The binder, a nanobody (VHH) of 122 residues, covers a patch of helix, strand and loop on a bacterial HTH arsR-type domain-containing protein. This surface mixes charged side chains with small nonpolar residues and accessible backbone. All structures and binding outcomes described here are computed, and none has been measured.

Target sequence: MPLALDPLIHQETRLRIVALLAGLGEGAKAEFTWLKEALGLTEGNLSSHLQKLEEAGYVRVEKGFRGKRPKTWVALTPEGRAAYEAYRKALLDLLQGR

Starting binder sequence: EVQLVESGGGLVQPGGSLRLSCAASGFSLEFKQMSWVRQAPGKGLEWIGRIAGGGPTAYNPSLESLVTISRDNSKNTLYLQMNSLRAEDTATYYCARSKGYVDNNVWGLEYWGQGTTVTVSS

The predicted pose of the binder on its target:
Amino acid sequence: MPLALDPLIHQETRLRIVALLAGLGEGAKAEFTWLKEALGLTEGNLSSHLQKLEEAGYVRVEKGFRGKRPKTWVALTPEGRAAYEAYRKALLDLLQGR
Amino acid sequence: EVQLVESGGGLVQPGGSLRLSCAASGFSLEFKQMSWVRQAPGKGLEWIGRIAGGGPTAYNPSLESLVTISRDNSKNTLYLQMNSLRAEDTATYYCARSKGYVDNNVWGLEYWGQGTTVTVSS
């Protein structure tokens, strides 16, 4: 029985978002503009994909400030990290013919 | 129209088990974080747990040994399995959904069912 690839993560843009956030380490968060620039995305494209991830419970989007400027922060949730790790295993199995 | 309808409540003896259902209509449960919450008579809302779109769950530590959340996407239905029920588990049980991530609480839940009542009594 092949493992299902999580359709939320198995999409080019969302995979890049989740992988980047996972690489920051547990508990880390990224500022929205930094994430947008690191991935080379438009603001609308990033926002649309983050909404889907947020609705699934995979990311947390927090409003805050740096000085007096409003900032938006994005973090991978424990559930999102677990889903990403399961995705990696499923993808590896698929690529190995299992 | 988005609707959540809980069912499966009723009278159960202490030590018993019960599975509650939450039928969703107007949207697909697939890929959505869903939550269960309860309210005992005269008490505030108590978060039970959540299930992420891909399956990972998290539970209120005080209830973790009693409950399991699952879903069946083919039936668009969320489940709460409860075991070893006690009189203090008497409550109205709700399923709920939010647009954003909801941590170990009830803040931010936007769509709620009507609730189903569980009574644990001898």

Numbering runs sequentially along each chain and follows no antibody scheme. Target residues are always marked as such, and all others belong to the binder.

In the starting model, F31 of CDR1 rests on target P7 and L8, while Q33 lies against target G57 and shares a backbone hydrogen bond with target E55. In CDR2, R50 forms a salt bridge with target E79, A52 touches target Y58 and E79, and P56 touches target E79 and A82. The backbones of G53 and G54 hydrogen bond to target A56 and Y58, respectively. Y101 of CDR3 lies across target G57, R60 and T77 and hydrogen bonds to target E79. Each mutant is built on and compared with the working design, the best sequence up to that point.

## Mutant 1: G53N

The complex with the G53N mutant is predicted to be far less tight than the starting one. G53, in CDR2, makes a main-chain hydrogen bond with the backbone of target A56, and with asparagine the binder cannot be placed reliably. Such a close approach probably leaves no room for a side chain, or needs a backbone conformation that favors glycine. G53 is retained.

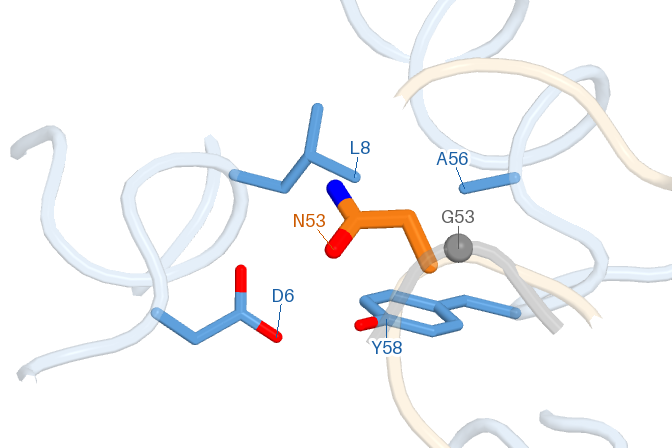
G53N laid onto the earlier pose near target D6, L8, A56 and Y58, with the old residue in gray, the new side chain in orange and target residues in blue. Only one of the repeated predictions is pictured each time, with dashes for its possible hydrogen bonds; only those that persist from model to model count as bonds in the text.

## Mutant 2: K99E

The modelled interaction of the K99E mutant keeps about the strength of the working design. K99, in CDR3, only grazes target E54 and E55. Glutamate brings a like charge near target E55, while elsewhere R50 gains packing against target E79 and P56 against target A83. These effects may offset one another, and the substitution is not adopted.

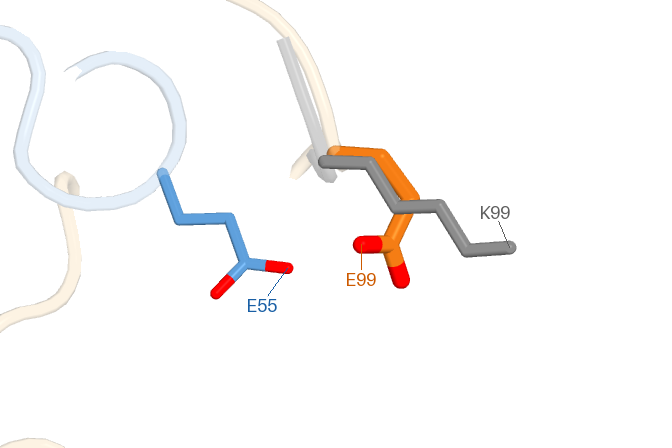
K99E beside target E55.

## Mutant 3: K32G

K32G pushes predicted binding downward. This CDR1 lysine makes only marginal contact with target E55 and A56, yet the mutant has no dependable docked position. The contacts alone do not explain the loss, although glycine may loosen the loop between F31 and Q33. K32 stays.

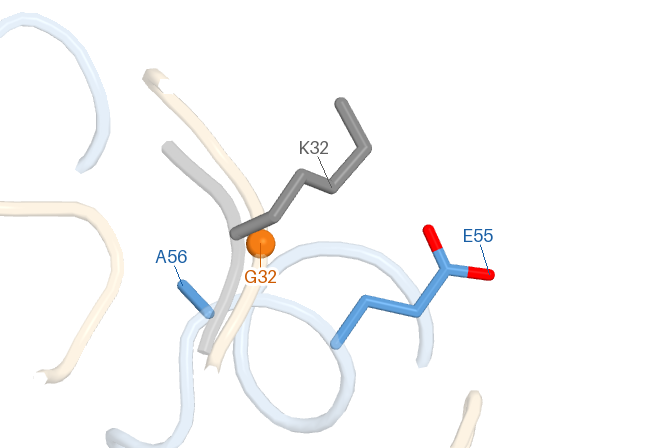
K32G with target E55 and A56.

## Mutant 4: Q33M

Predicted affinity after Q33M is essentially unchanged. Methionine preserves both the backbone hydrogen bond to target E55 and the packing against target G57, and R50 picks up packing with target E79. The glutamine amide therefore appears dispensable at this CDR1 position. The starting sequence remains the working design.

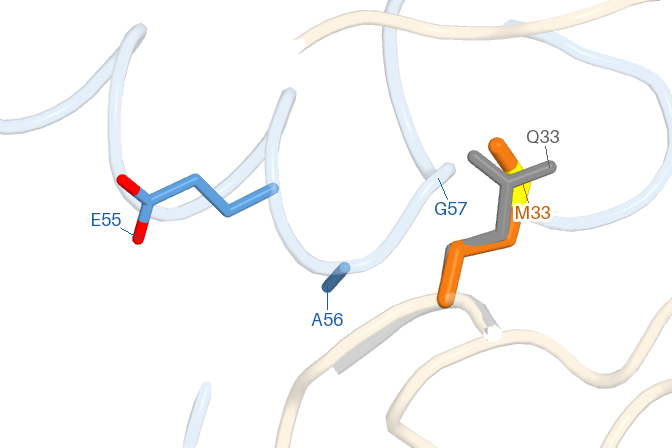
Q33M next to target E55, A56 and G57.

## Mutant 5: F31H/R50N

The F31H/R50N mutant shows a loss of predicted affinity. It replaces the nonpolar ring on target P7 and L8 with a more polar one and removes the charge that pairs with target E79. No trustworthy binding geometry emerges. Either substitution could be responsible, and both are dropped.

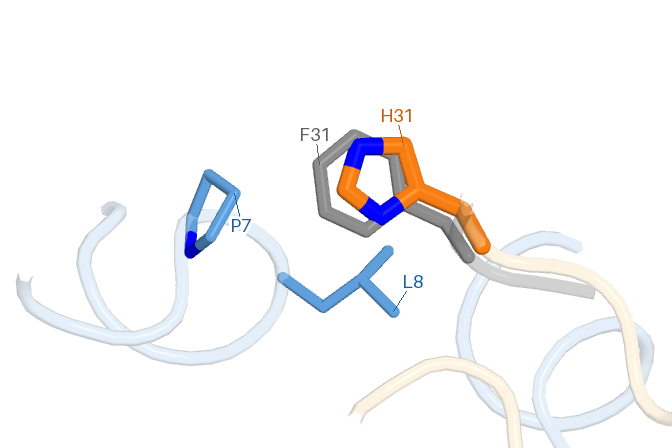
F31H with target P7 and L8.

## Mutant 6: A52R/Y101F

Bearing A52R/Y101F, the binder is expected to bind far less strongly. Arginine puts a long, charged side chain where alanine fits against target Y58 and E79, and phenylalanine lacks the hydroxyl that tyrosine can offer target E79. Crowding and a lost hydrogen bond are both plausible causes, but the mutant's placement is uncertain and the two cannot be separated. Neither substitution is kept.

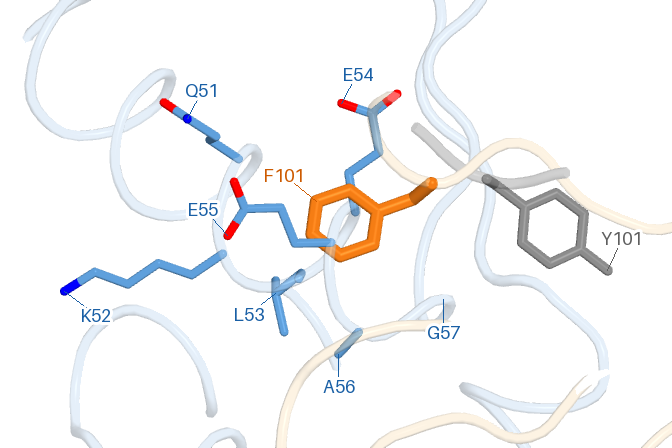
Y101F laid onto the earlier pose, with target residues Q51 through G57.

## Mutant 7: Q33H/A58H

The Q33H/A58H mutant forms a complex that is computed to be less tight than that of the working design. Q33 contacts target E55 and G57, whereas A58, in CDR2, just brushes target E79. With both histidines, no binding mode is well defined. A rigid ring may fit poorly at either site, and the pair is set aside.

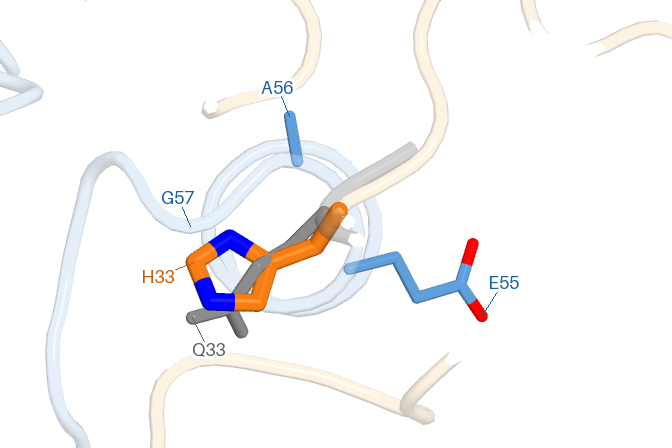
Q33H near target E55, A56 and G57.

## Mutant 8: P56I

The predicted interaction of the P56I mutant gains strength over the working design. Isoleucine maintains the contacts of this CDR2 proline with target E79 and A82 and also reaches target A83. The branched hydrocarbon probably covers the alanine methyl groups on this helix more fully. P56I enters the working design.

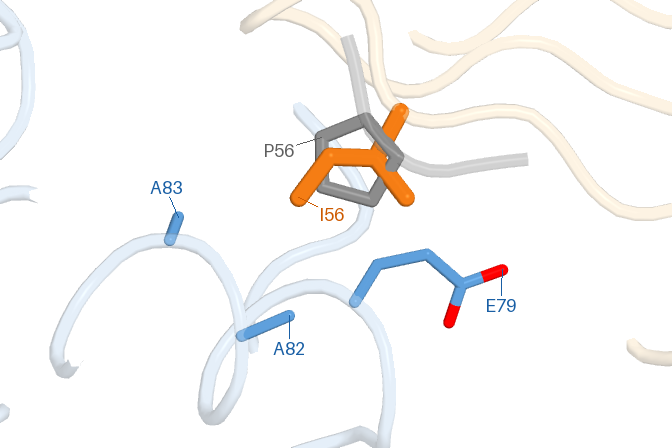
P56I against target E79, A82 and A83.

## Mutant 9: D103R

D103R moves computed binding downward. D103, in CDR3, forms a salt bridge with target R60, and arginine instead sets a positive charge close to that same residue. The new repulsion is a likely cause, so the result need not mean that the salt bridge itself is required. D103R is discarded.

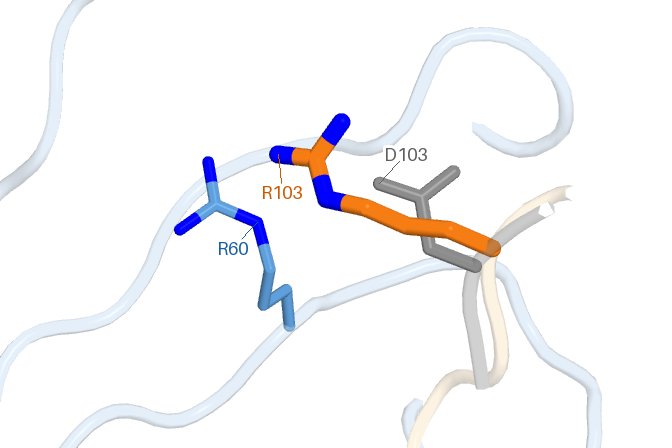
D103R beside target R60.

## Mutant 10: Q33L/G55N

Modelled affinity for the target improves after Q33L/G55N. Leucine retains the backbone hydrogen bond with target E55 and the packing on target G57, while position 55, in CDR2, has no persistent target contact before or after. The contacts thus leave the gain unexplained. Better nonpolar fit at 33 or altered loop preferences at 55 could contribute, and both substitutions are carried forward with P56I.

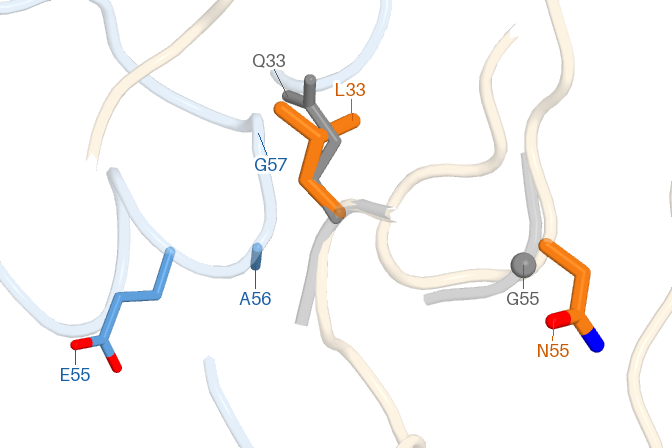
Q33L/G55N with target E55, A56 and G57.

## Mutant 11: Y101H

For the Y101H mutant, the prediction is a loss of affinity. In the working design, tyrosine packs against target G57, R60, T77 and E79 and hydrogen bonds to the last of these. Histidine keeps that bond but packs only against target T77, which suggests that the broad coverage of the larger ring matters. Y101 is retained.

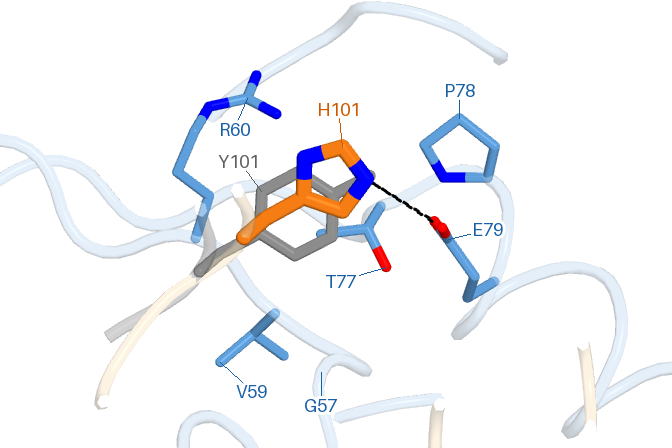
Y101H among target G57, R60, T77 and E79.

## Mutant 12: F31M/D103G

Carrying F31M/D103G, the binder is predicted to bind more strongly. Methionine takes over the nonpolar contact with target P7 and L8, while glycine gives up the salt bridge to target R60 and makes no lasting contact. That bridge is evidently dispensable in this combination. A more adaptable side chain at 31 or a freer CDR3 might account for the gain, but neither change is tested alone. Both join the working design.

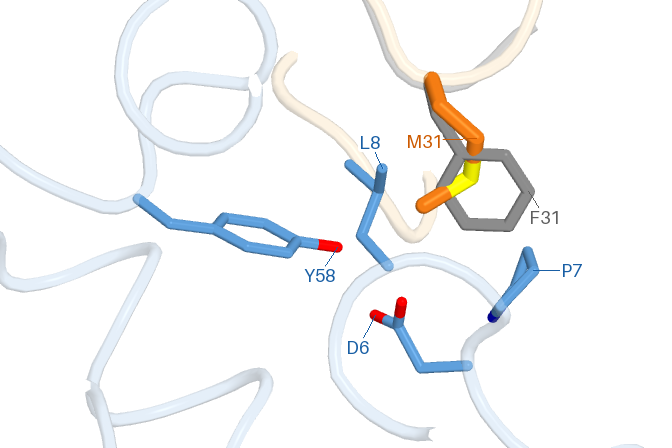
F31M near target D6, P7, L8 and Y58.

## Mutant 13: N104D

The complex with the N104D mutant is modelled as tighter than that of the working design. Neither residue at this CDR3 position touches the target consistently, so direct contacts offer no explanation. The added negative charge may act through loop conformation or longer-range electrostatics. N104D is carried forward.

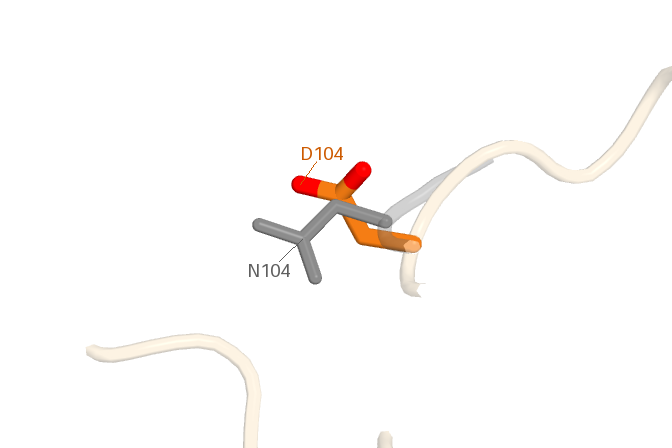
N104D, with no target residue close enough to be drawn.

## Mutant 14: G53V

The computed interaction of the G53V mutant loses a great deal of strength against the working design. The G53 backbone now hydrogen bonds to both target A56 and Y58, and valine leaves the complex without a reliable arrangement. A nonpolar residue fares much as polar asparagine does, pointing to limited space or backbone geometry as the constraint. Glycine stays.

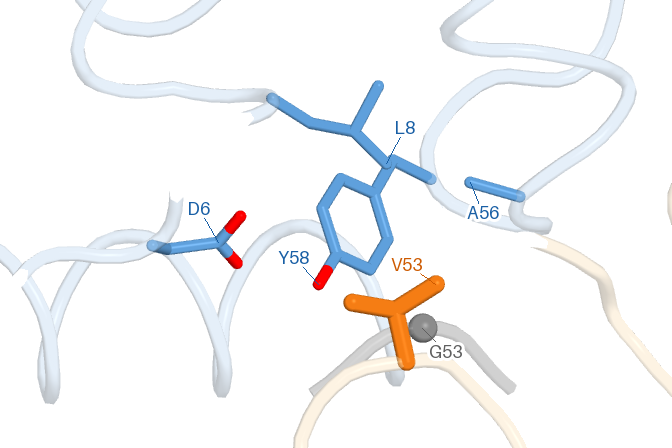
G53V with target D6, L8, A56 and Y58.

## Mutant 15: Y101P

Y101P drives predicted binding sharply downward. Proline touches only target R60, giving up the packing on target G57, T77 and E79 as well as the hydrogen bond. The drop exceeds that for histidine, consistent with a more complete loss of contact, and proline may also distort CDR3. The working design is unchanged.

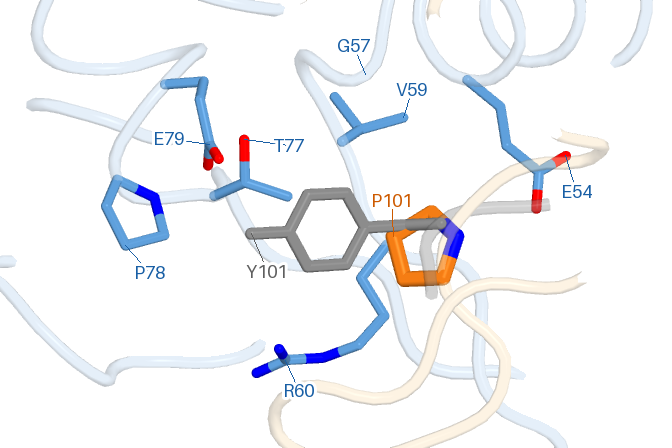
Y101P near target G57, R60, T77 and E79.

## Mutant 16: G53Q

Expected affinity after G53Q is greatly reduced. Whereas glycine holds its backbone against target A56 and Y58, the glutamine mutant cannot be positioned with confidence. A longer, flexible side chain seems no easier to accommodate than asparagine or valine, and it is not adopted.

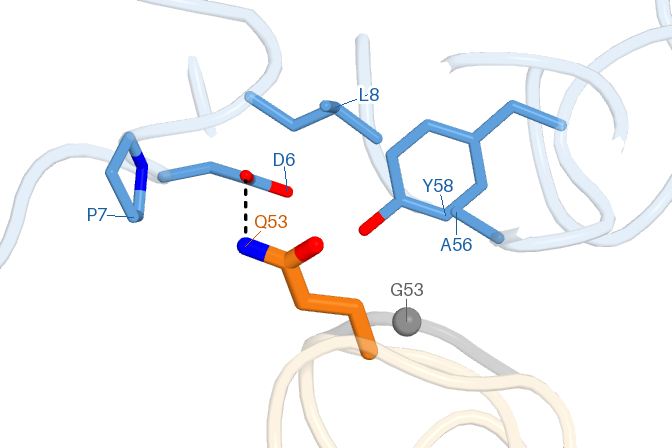
G53Q beside target D6, P7, L8, A56 and Y58.

## Mutant 17: G53F/Y101Q

The G53F/Y101Q mutant shows a large loss of predicted affinity. It introduces a bulky ring at the close approach to target A56 and Y58 and removes the ring that spans target G57, R60, T77 and E79. No credible docking results. Earlier mutants suggest that both substitutions are unfavorable, although their shares are unresolved, and neither is kept.

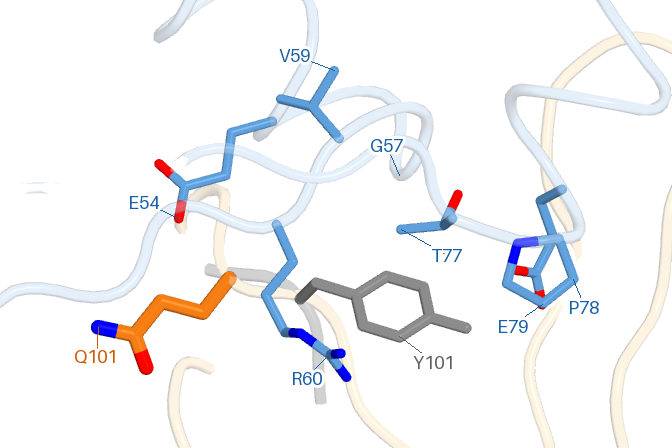
Y101Q with target G57, R60, T77 and E79.

## Final design and target preferences

The best design overall is F31M/Q33L/G55N/P56I/D103G/N104D. It is predicted to bind far better than the starting binder, and its interface is modelled with confidence.

Final binder sequence: EVQLVESGGGLVQPGGSLRLSCAASGFSLEMKLMSWVRQAPGKGLEWIGRIAGGNITAYNPSLESLVTISRDNSKNTLYLQMNSLRAEDTATYYCARSKGYVGDNVWGLEYWGQGTTVTVSS

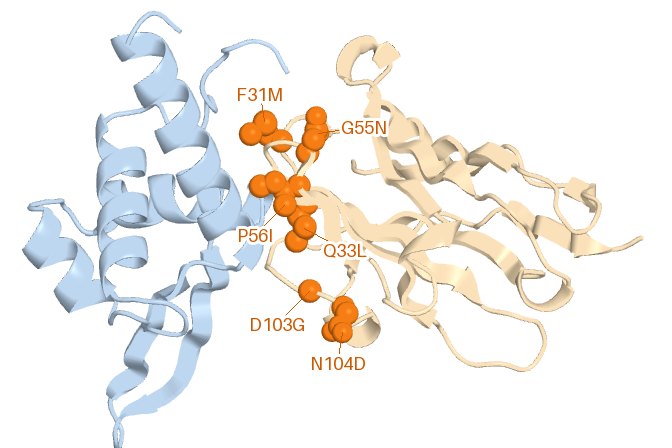
The whole final complex, with the target in pale blue, the binder in pale orange and side chains that differ from the start as orange spheres.

The predictions favor an interface built around G53 and Y101. Glycine at 53, together with G54, lets the CDR2 backbone hydrogen bond to target A56 and Y58. Tyrosine at 101 combines broad aromatic packing with a hydrogen bond to target E79. That glutamate also pairs with the positive R50 and touches the small A52, although neither binder position is varied alone.

Around this core, the favored design uses nonpolar side chains: isoleucine at 56 over target A82 and A83, methionine at 31 on target P7 and L8, and leucine at 33 against target G57. Of these, only isoleucine has an isolated benefit, since the other two arrive with G103 and N55, respectively. Aspartate at 104 is also favored, despite having no stable target contact.

The predictions argue against adding a side chain at 53, shrinking or removing the aromatic ring at 101, introducing glycine at 32, and placing a positive charge at 103 near target R60.